Side-chain substitutions in a minibinder against a bacterial transcriptional regulator

The target is a bacterial transcriptional regulator, or possibly one domain of it. The site consists of a helical surface, neighbouring strands and a proline-containing loop.

Target sequence: MGTPSARDKNCPPTATGTSVPYFPLESRHLQVRYALKESGNVNPDPFSRNCGSRKVIDRIGDRWSVLVVLTLADGEKRYGELAERIDGISQKMLTQTLRGLERDGIVTRTVHASVPPRVDYALTDLGRSLLDLVAGLEEWATRHLAEVEAAQARYDAR

Starting sequence of the 65-residue helical minibinder: MSDEEIVGELAKAFDAAESDEEKVEVYEAAKKKYGKKGMELLMEVYAFEVLDAFLKLGLFDKYMQ

Computed backbone of the complex, before any changes:
């Protein structure tokens, strides 16, 4: 249940300089079988909840984490600025989200020893490396909103 | 009072708190004395510590809306 920590023996780190066997595109099912046969986890496995890559994918699939990362794109922010910019987020959700992002190394929390004290949140280099992906999700959503809403209306009319 | 003076007062009180109960009391006192502004100013600095105190006391859903 929580026996494996952040990683188990079936989730090796991505090896730099290790070649992945090449398969022609028309043999896609062989590519899947190969990955599964090679001890199941030669490559990171997002279907294993104990694999580190799965935990990262869970983070970037979290709505509040996505919005915090996007809001920090143009510079560091104070807690109140994040709360104001992210419509509908509660103090509970914002604080939990910021803690998770700090734990993952995506956000840094800086306490300034001024009088009075001040706390700022910013993206780390790791957080910035995710920004294009996260922004792409937002862009897709904006671009396809009308199509999604039309589909929802047809579904709900049933 | 200025926001800086309020944060200074709240920081002194929060740093003096030795238990989770006392931390929640600082949050409640900030709300009582300064209203929504006091709660917001406390969260600017102590959001993580306030969250921890509410969670440990089982008060999370009742007071953090």
């Amino acid at each position: 249940m929580g026996t494996p920590s952040a990683r188990d023996k079936n989730c090796p780190p991505t090896a730099t300089g290790t070649s992945v066997p090449y398969f022609p595109l028309e043999s896609r099912h062989l590519q899947v079988r190969y990955a599964l046969k090679e001890s199941g986890n030669v490559n990171p496995d997002p279907f294993s909840r104990n694999c580190g890559s799965r935990k990262v994918i869970d983070r970037i699939g979290d709505r509040w984490s996505v919005l915090v990362v996007l809001t920090l794109a143009d510079g560091e922010k104070r807690y109140g600025e994040l709360a104001e910019r992210i419509d509908g987020i509660s103090q509970k959700m914002l604080t939990q989200t910021l803690r998770g992002l700090e734990r993952d190394g995506i956000v840094t929390r800086t306490v300034h020893a001024s009088v009075p004290p001040r706390v700022d949140y910013a993206l780390t280099d790791l957080g910035r490396s995710l920004l294009d992906l996260v922004a792409g999700l937002e862009e897709w959503a904006t671009r396809h909103l009308a199509e999604v809403e039309a589909a929802q209306a047809r579904y709900d009319a049933r | 009072m200025s926001d800086e003076e309020i944060v200074g007062e709240l920081a002194k009180a929060f740093d003096a708190a030795e238990s989770d109960e006392e931390k929640v009391e600082v949050y409640e006192a900030a709300k009582k004395k300064y209203g929504k502004k006091g709660m917001e100013l406390l969260m600017e600095v102590y959001a993580f510590e306030v969250l921890d105190a509410f969670l440990k006391l089982g008060l999370f859903d009742k007071y953090m809306q």

Binder helix 3 lies across target Y79, T95 and L98 and pairs acidic side chains with target R78, R99 and R109. Helix 1 meets the target loop at P116 and P117, while helix 4 and the tail lie near target Q91 and K92. All structures and outcomes here are computed, not measured. Each variant is compared with the parent sequence, meaning the best design up to that point.

1. V45→D alters a binder helix 3 valine that rests on target P117 and makes a backbone hydrogen bond to target R109. The variant is predicted to bind much more loosely, so valine stays. No reliable pose emerges. Despite the arginines nearby, a carboxylate probably pays too much to shed water against a proline ring.

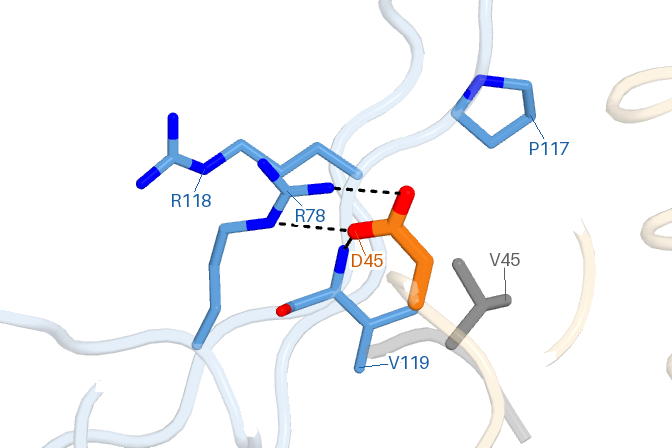
V45→D with target R78, P117, R118 and V119, showing the old side chain in gray, the new one in orange and target residues in blue. Each close-up shows one of several predicted models, with close polar atoms joined by dashes; a bond that most other predictions lack is treated as absent in the text.

2. G8→T adds a side chain in binder helix 1, where glycine only grazes target P116. The variant is a better predicted binder and becomes the parent sequence. Threonine touches P116 just as lightly, so the contacts do not explain the gain. Replacing a flexible glycine may steady the helix.

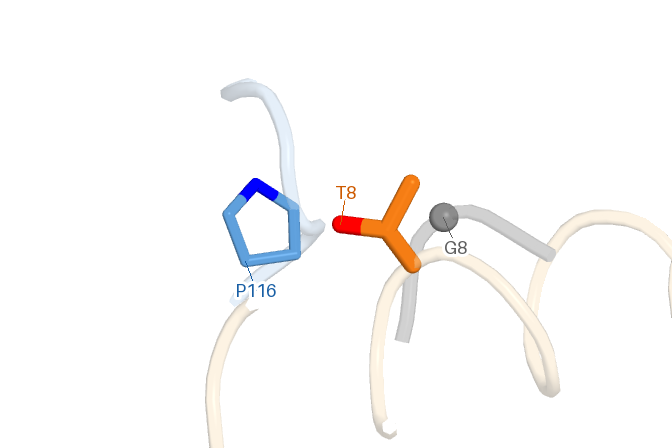
G8→T beside target P116.

3. F48→Q replaces a binder helix 3 ring nestled among target T95, L98, R99, R109 and Y121, at a position whose backbone hydrogen-bonds to R99. Set against the parent sequence, its predicted binding is far inferior, and it is dropped. The complex cannot be modelled with confidence, plausibly because a polar amide cannot replace a broad nonpolar face in this pocket.

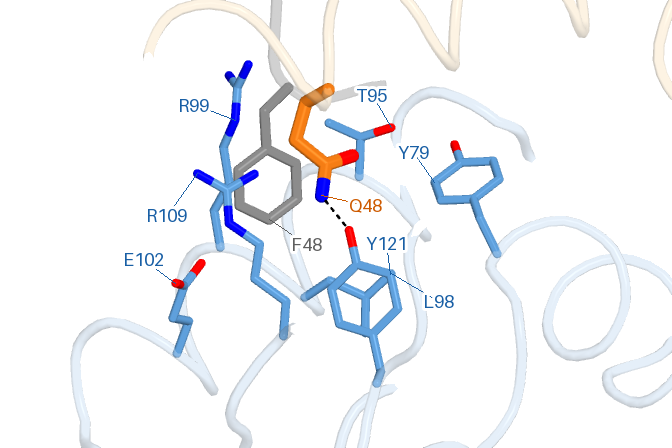
F48→Q among target T95, L98, R99, R109 and Y121.

4. A47→L enlarges a binder helix 3 alanine that sits against target Y79. Binding is predicted to be much looser, and alanine is retained. The variant has no dependable placement on the target. The helix probably passes so close to the tyrosine that a methyl group fits where leucine cannot.

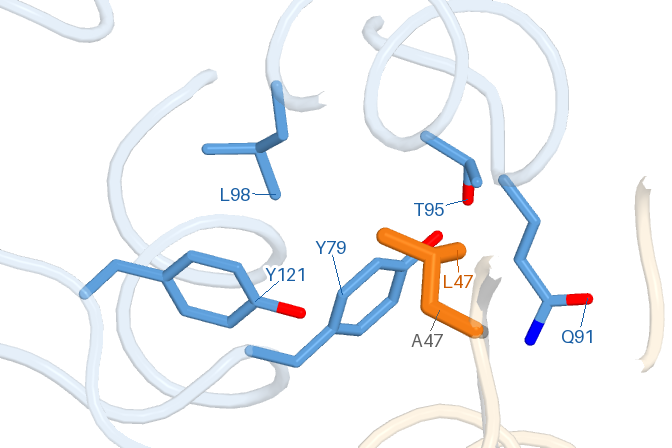
A47→L laid onto the parent pose, with target Y79, Q91, T95, L98 and Y121.

5. E44→K reverses a charge in binder helix 3. On the target, the glutamate forms a salt bridge with R78, contacts Y79 and hydrogen-bonds to the G80 backbone. The variant is expected to be a far worse binder and is discarded. Its pose is uncertain, but lysine would likely repel R78 and could not accept the backbone hydrogen bond.

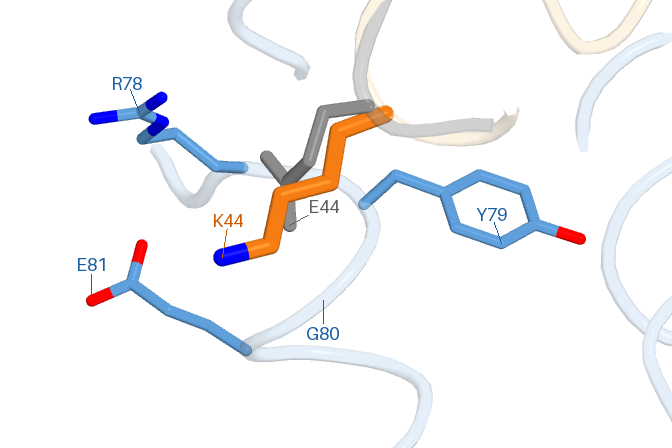
E44→K laid onto the parent pose, with target R78, Y79, G80 and E81.

6. V7→L lengthens a binder helix 1 side chain that leans on target P116. Its computed binding is superior to that of the parent sequence, and L7 is carried forward with T8. Leucine meets the same proline. With no new partner to explain the gain, a closer fit or leucine's greater preference for helices may be responsible.

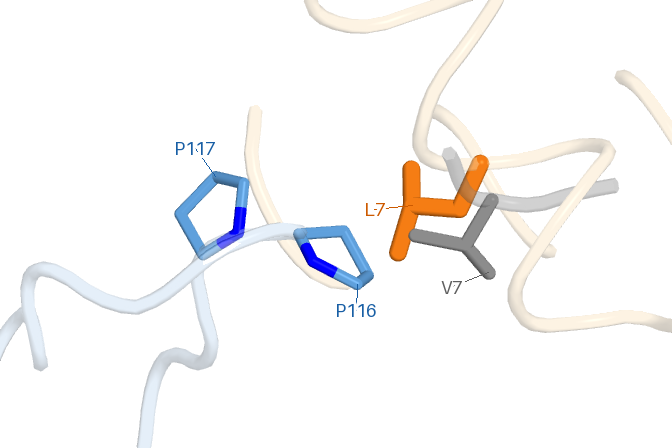
V7→L beside target P116 and P117.

7. Y63→L removes a binder helix 4 ring that lies against target K92. The variant is predicted to bind about as tightly as the parent sequence, which keeps tyrosine. Leucine gives up the K92 contact and only brushes target Q91, suggesting that the ring adds little at this edge of the interface.

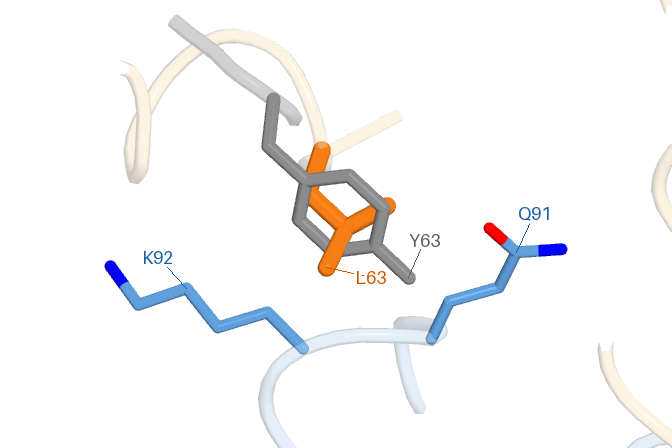
Y63→L near target Q91 and K92.

8. L7→F puts an aromatic ring where the binder's leucine contacts target P116. The variant is modelled as a far worse binder, so leucine stays. Phenylalanine reaches both target P116 and P117, but binder A11 loses its contact with P117. The bulky ring may prop helix 1 away from the loop, so that touching more residues yields a poorer fit.

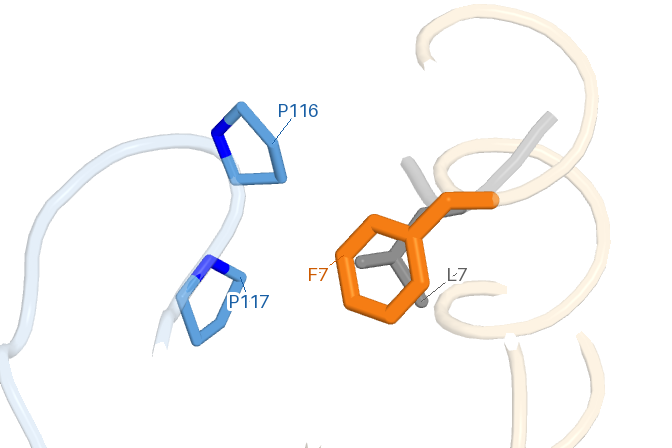
L7→F beside target P116 and P117.

9. F48→R places a long, positively charged binder side chain where phenylalanine fills the pocket between target T95, L98, R99, R109 and Y121. Predicted binding is far inferior, and the parent sequence stands. No trustworthy pose results. A positive charge is probably costly to bury, especially between target R99 and R109.

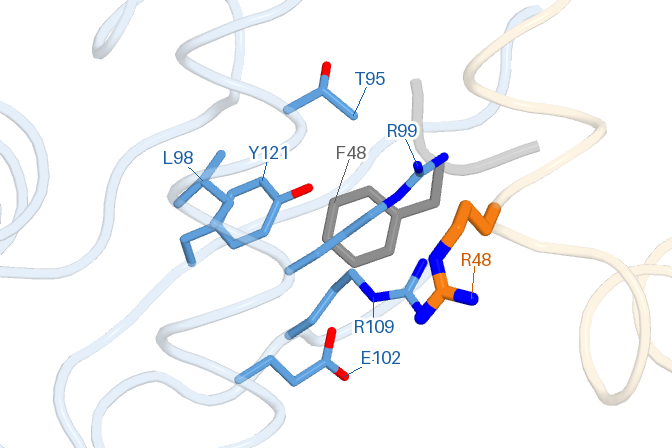
F48→R among target L98, R99, E102, R109 and Y121.

10. F48→N exchanges the same binder ring, with its contacts from target T95 across to Y121, for a short amide. The variant is predicted to bind far more loosely and is not kept. Its position on the target is unresolved. Like glutamine, asparagine presumably leaves nonpolar surface uncovered, and it is also less suited to a helix.

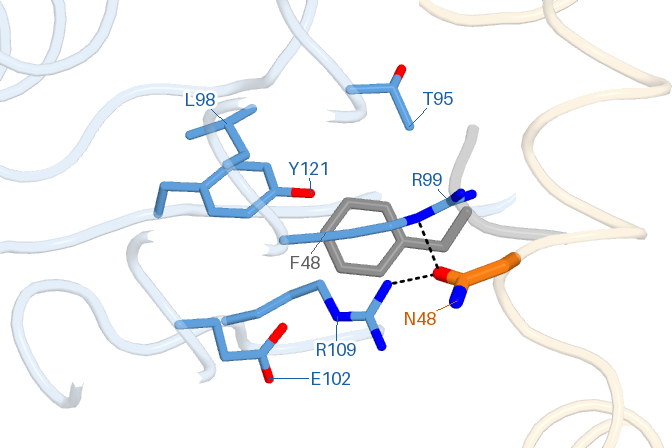
F48→N among target T95, L98, R99, R109 and Y121.

11. V45→H introduces an imidazole ring in place of the binder valine, which now touches target P117 and V119 and keeps its backbone hydrogen bond to target R109. The variant is a much worse predicted binder, and valine remains. No convincing complex forms in the prediction. Histidine is larger and more polar than valine, and either property may be unwelcome against these nonpolar residues.

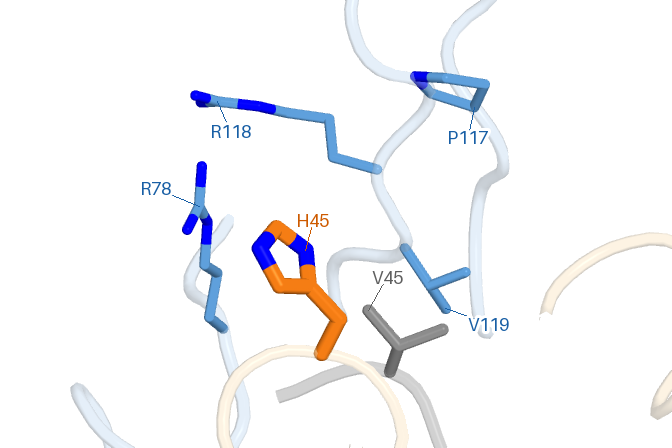
V45→H with target R78, P117, R118 and V119.

12. V45→Y puts a larger aromatic group at that binder position, where valine meets target P117, V119 and R109. Compared with the parent sequence, modelled binding is far inferior, and the substitution is dropped. Tyrosine still contacts P117, but the V119 contact and the R109 hydrogen bond disappear, and binder A11 also parts from P117. Together with the aspartate and histidine results, this suggests a space suited to a compact, nonpolar side chain.

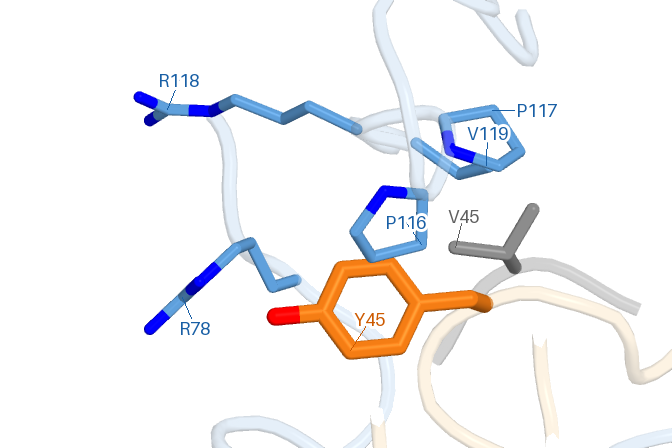
V45→Y with target P116, P117, R118 and V119.

13. F48→V swaps the binder ring lying among target T95, L98, R99, R109 and Y121 for a small, branched hydrocarbon. The variant is predicted to bind more loosely, so phenylalanine is retained. Valine touches only R99 and lacks the backbone hydrogen bond, while binder M43 loses contact with target Q91. The penalty is smaller than with glutamine, arginine or asparagine, implying that nonpolar character helps but that filling the pocket also takes size.

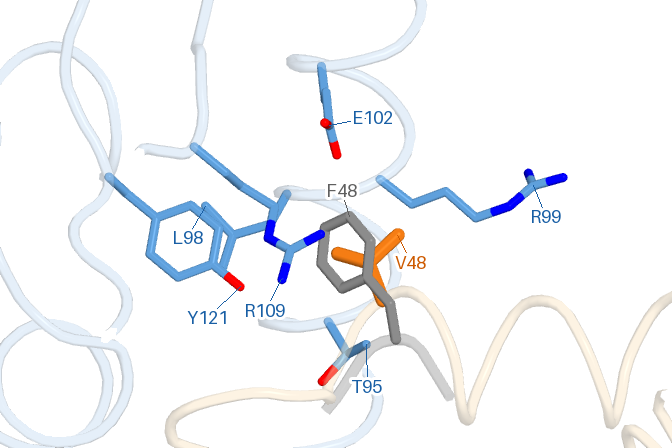
F48→V among target T95, L98, R99, R109 and Y121.

14. M64→L changes a residue in the binder's tail that lies along target S90, Q91 and K92. The variant is expected to be about as good a binder as the parent sequence, which keeps methionine. Leucine contacts only K92. The other contacts probably contribute little, as is common near a mobile chain end.

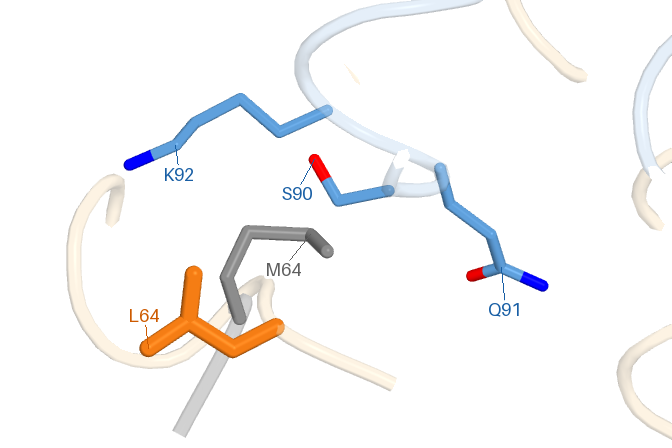
M64→L near target S90, Q91 and K92.

15. L7→E brings a negative charge to binder helix 1, where leucine covers target P116. Its computed binding is far inferior to that of the parent sequence, and leucine stays. The binder cannot be placed reliably. Proline offers a carboxylate neither a countercharge nor a hydrogen-bond donor, which fits a preference here for a medium-sized aliphatic side chain.

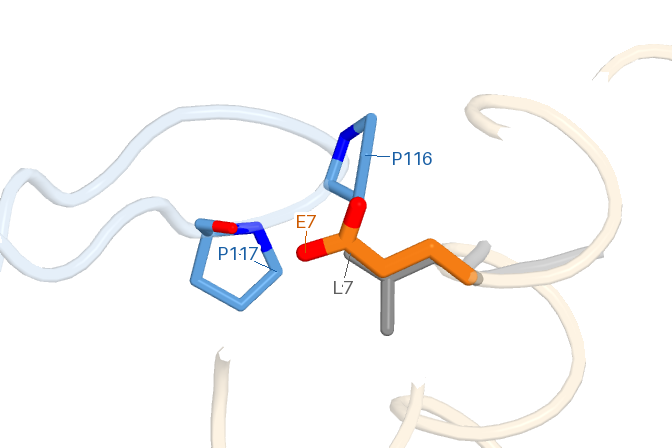
L7→E laid onto the parent pose, with target P116 and P117.

16. F60→M replaces a binder helix 4 ring that contacts target K92 and Q96. The variant is predicted to bind more tightly and becomes the parent sequence. Methionine keeps only the K92 contact, so the contacts alone do not account for the gain. Its flexible chain may settle more easily along the hydrocarbon part of the lysine.

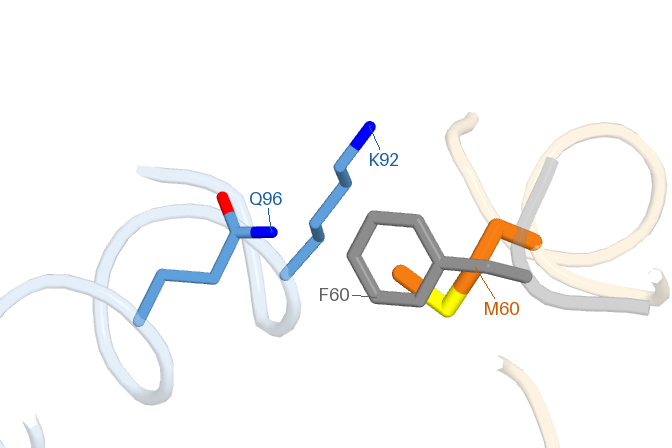
F60→M near target K92 and Q96.

The best design overall is G8→T + V7→L + F60→M. It is predicted to bind far better than the starting design, with a confidently modelled interface.

Final sequence: MSDEEILTELAKAFDAAESDEEKVEVYEAAKKKYGKKGMELLMEVYAFEVLDAFLKLGLMDKYMQ

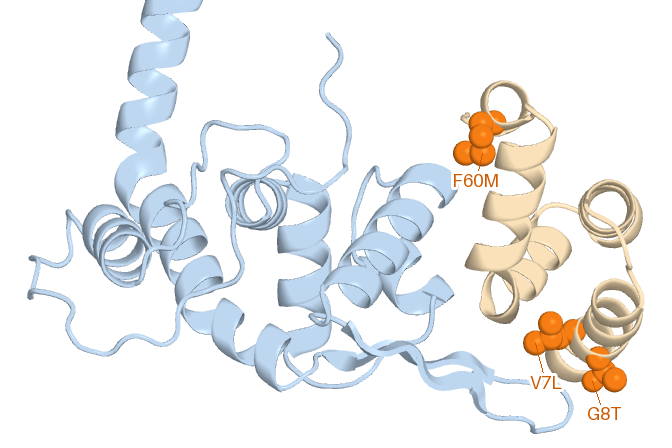
The whole final complex, with the target in pale blue, the binder in pale orange and the side chains that differ from the start as orange spheres.

Against this target, the predictions favor an interface built on binder helix 3. They call for a large nonpolar ring at position 48 to fill the pocket among target T95, L98, R99, R109 and Y121, a compact valine at 45 against target P117 and V119, a small alanine at 47 against target Y79, and an acidic residue at 44 for target R78 and the G80 backbone. Binder E49 and D52 form salt bridges with target R109 and R99, and binder M43 and L51 add packing, although none of these is varied here.

On the binder's flanks, the predictions favor leucine at 7 against target P116, threonine over glycine at 8, and methionine over phenylalanine at 60 against target K92. Positions 63 and 64 each accept leucine with little change. The predictions disfavor polar or charged side chains at 45 and 48, a smaller side chain at 48, a negative charge at 7, a positive charge at 44, added bulk at 45 and 47, and an aromatic ring at 7.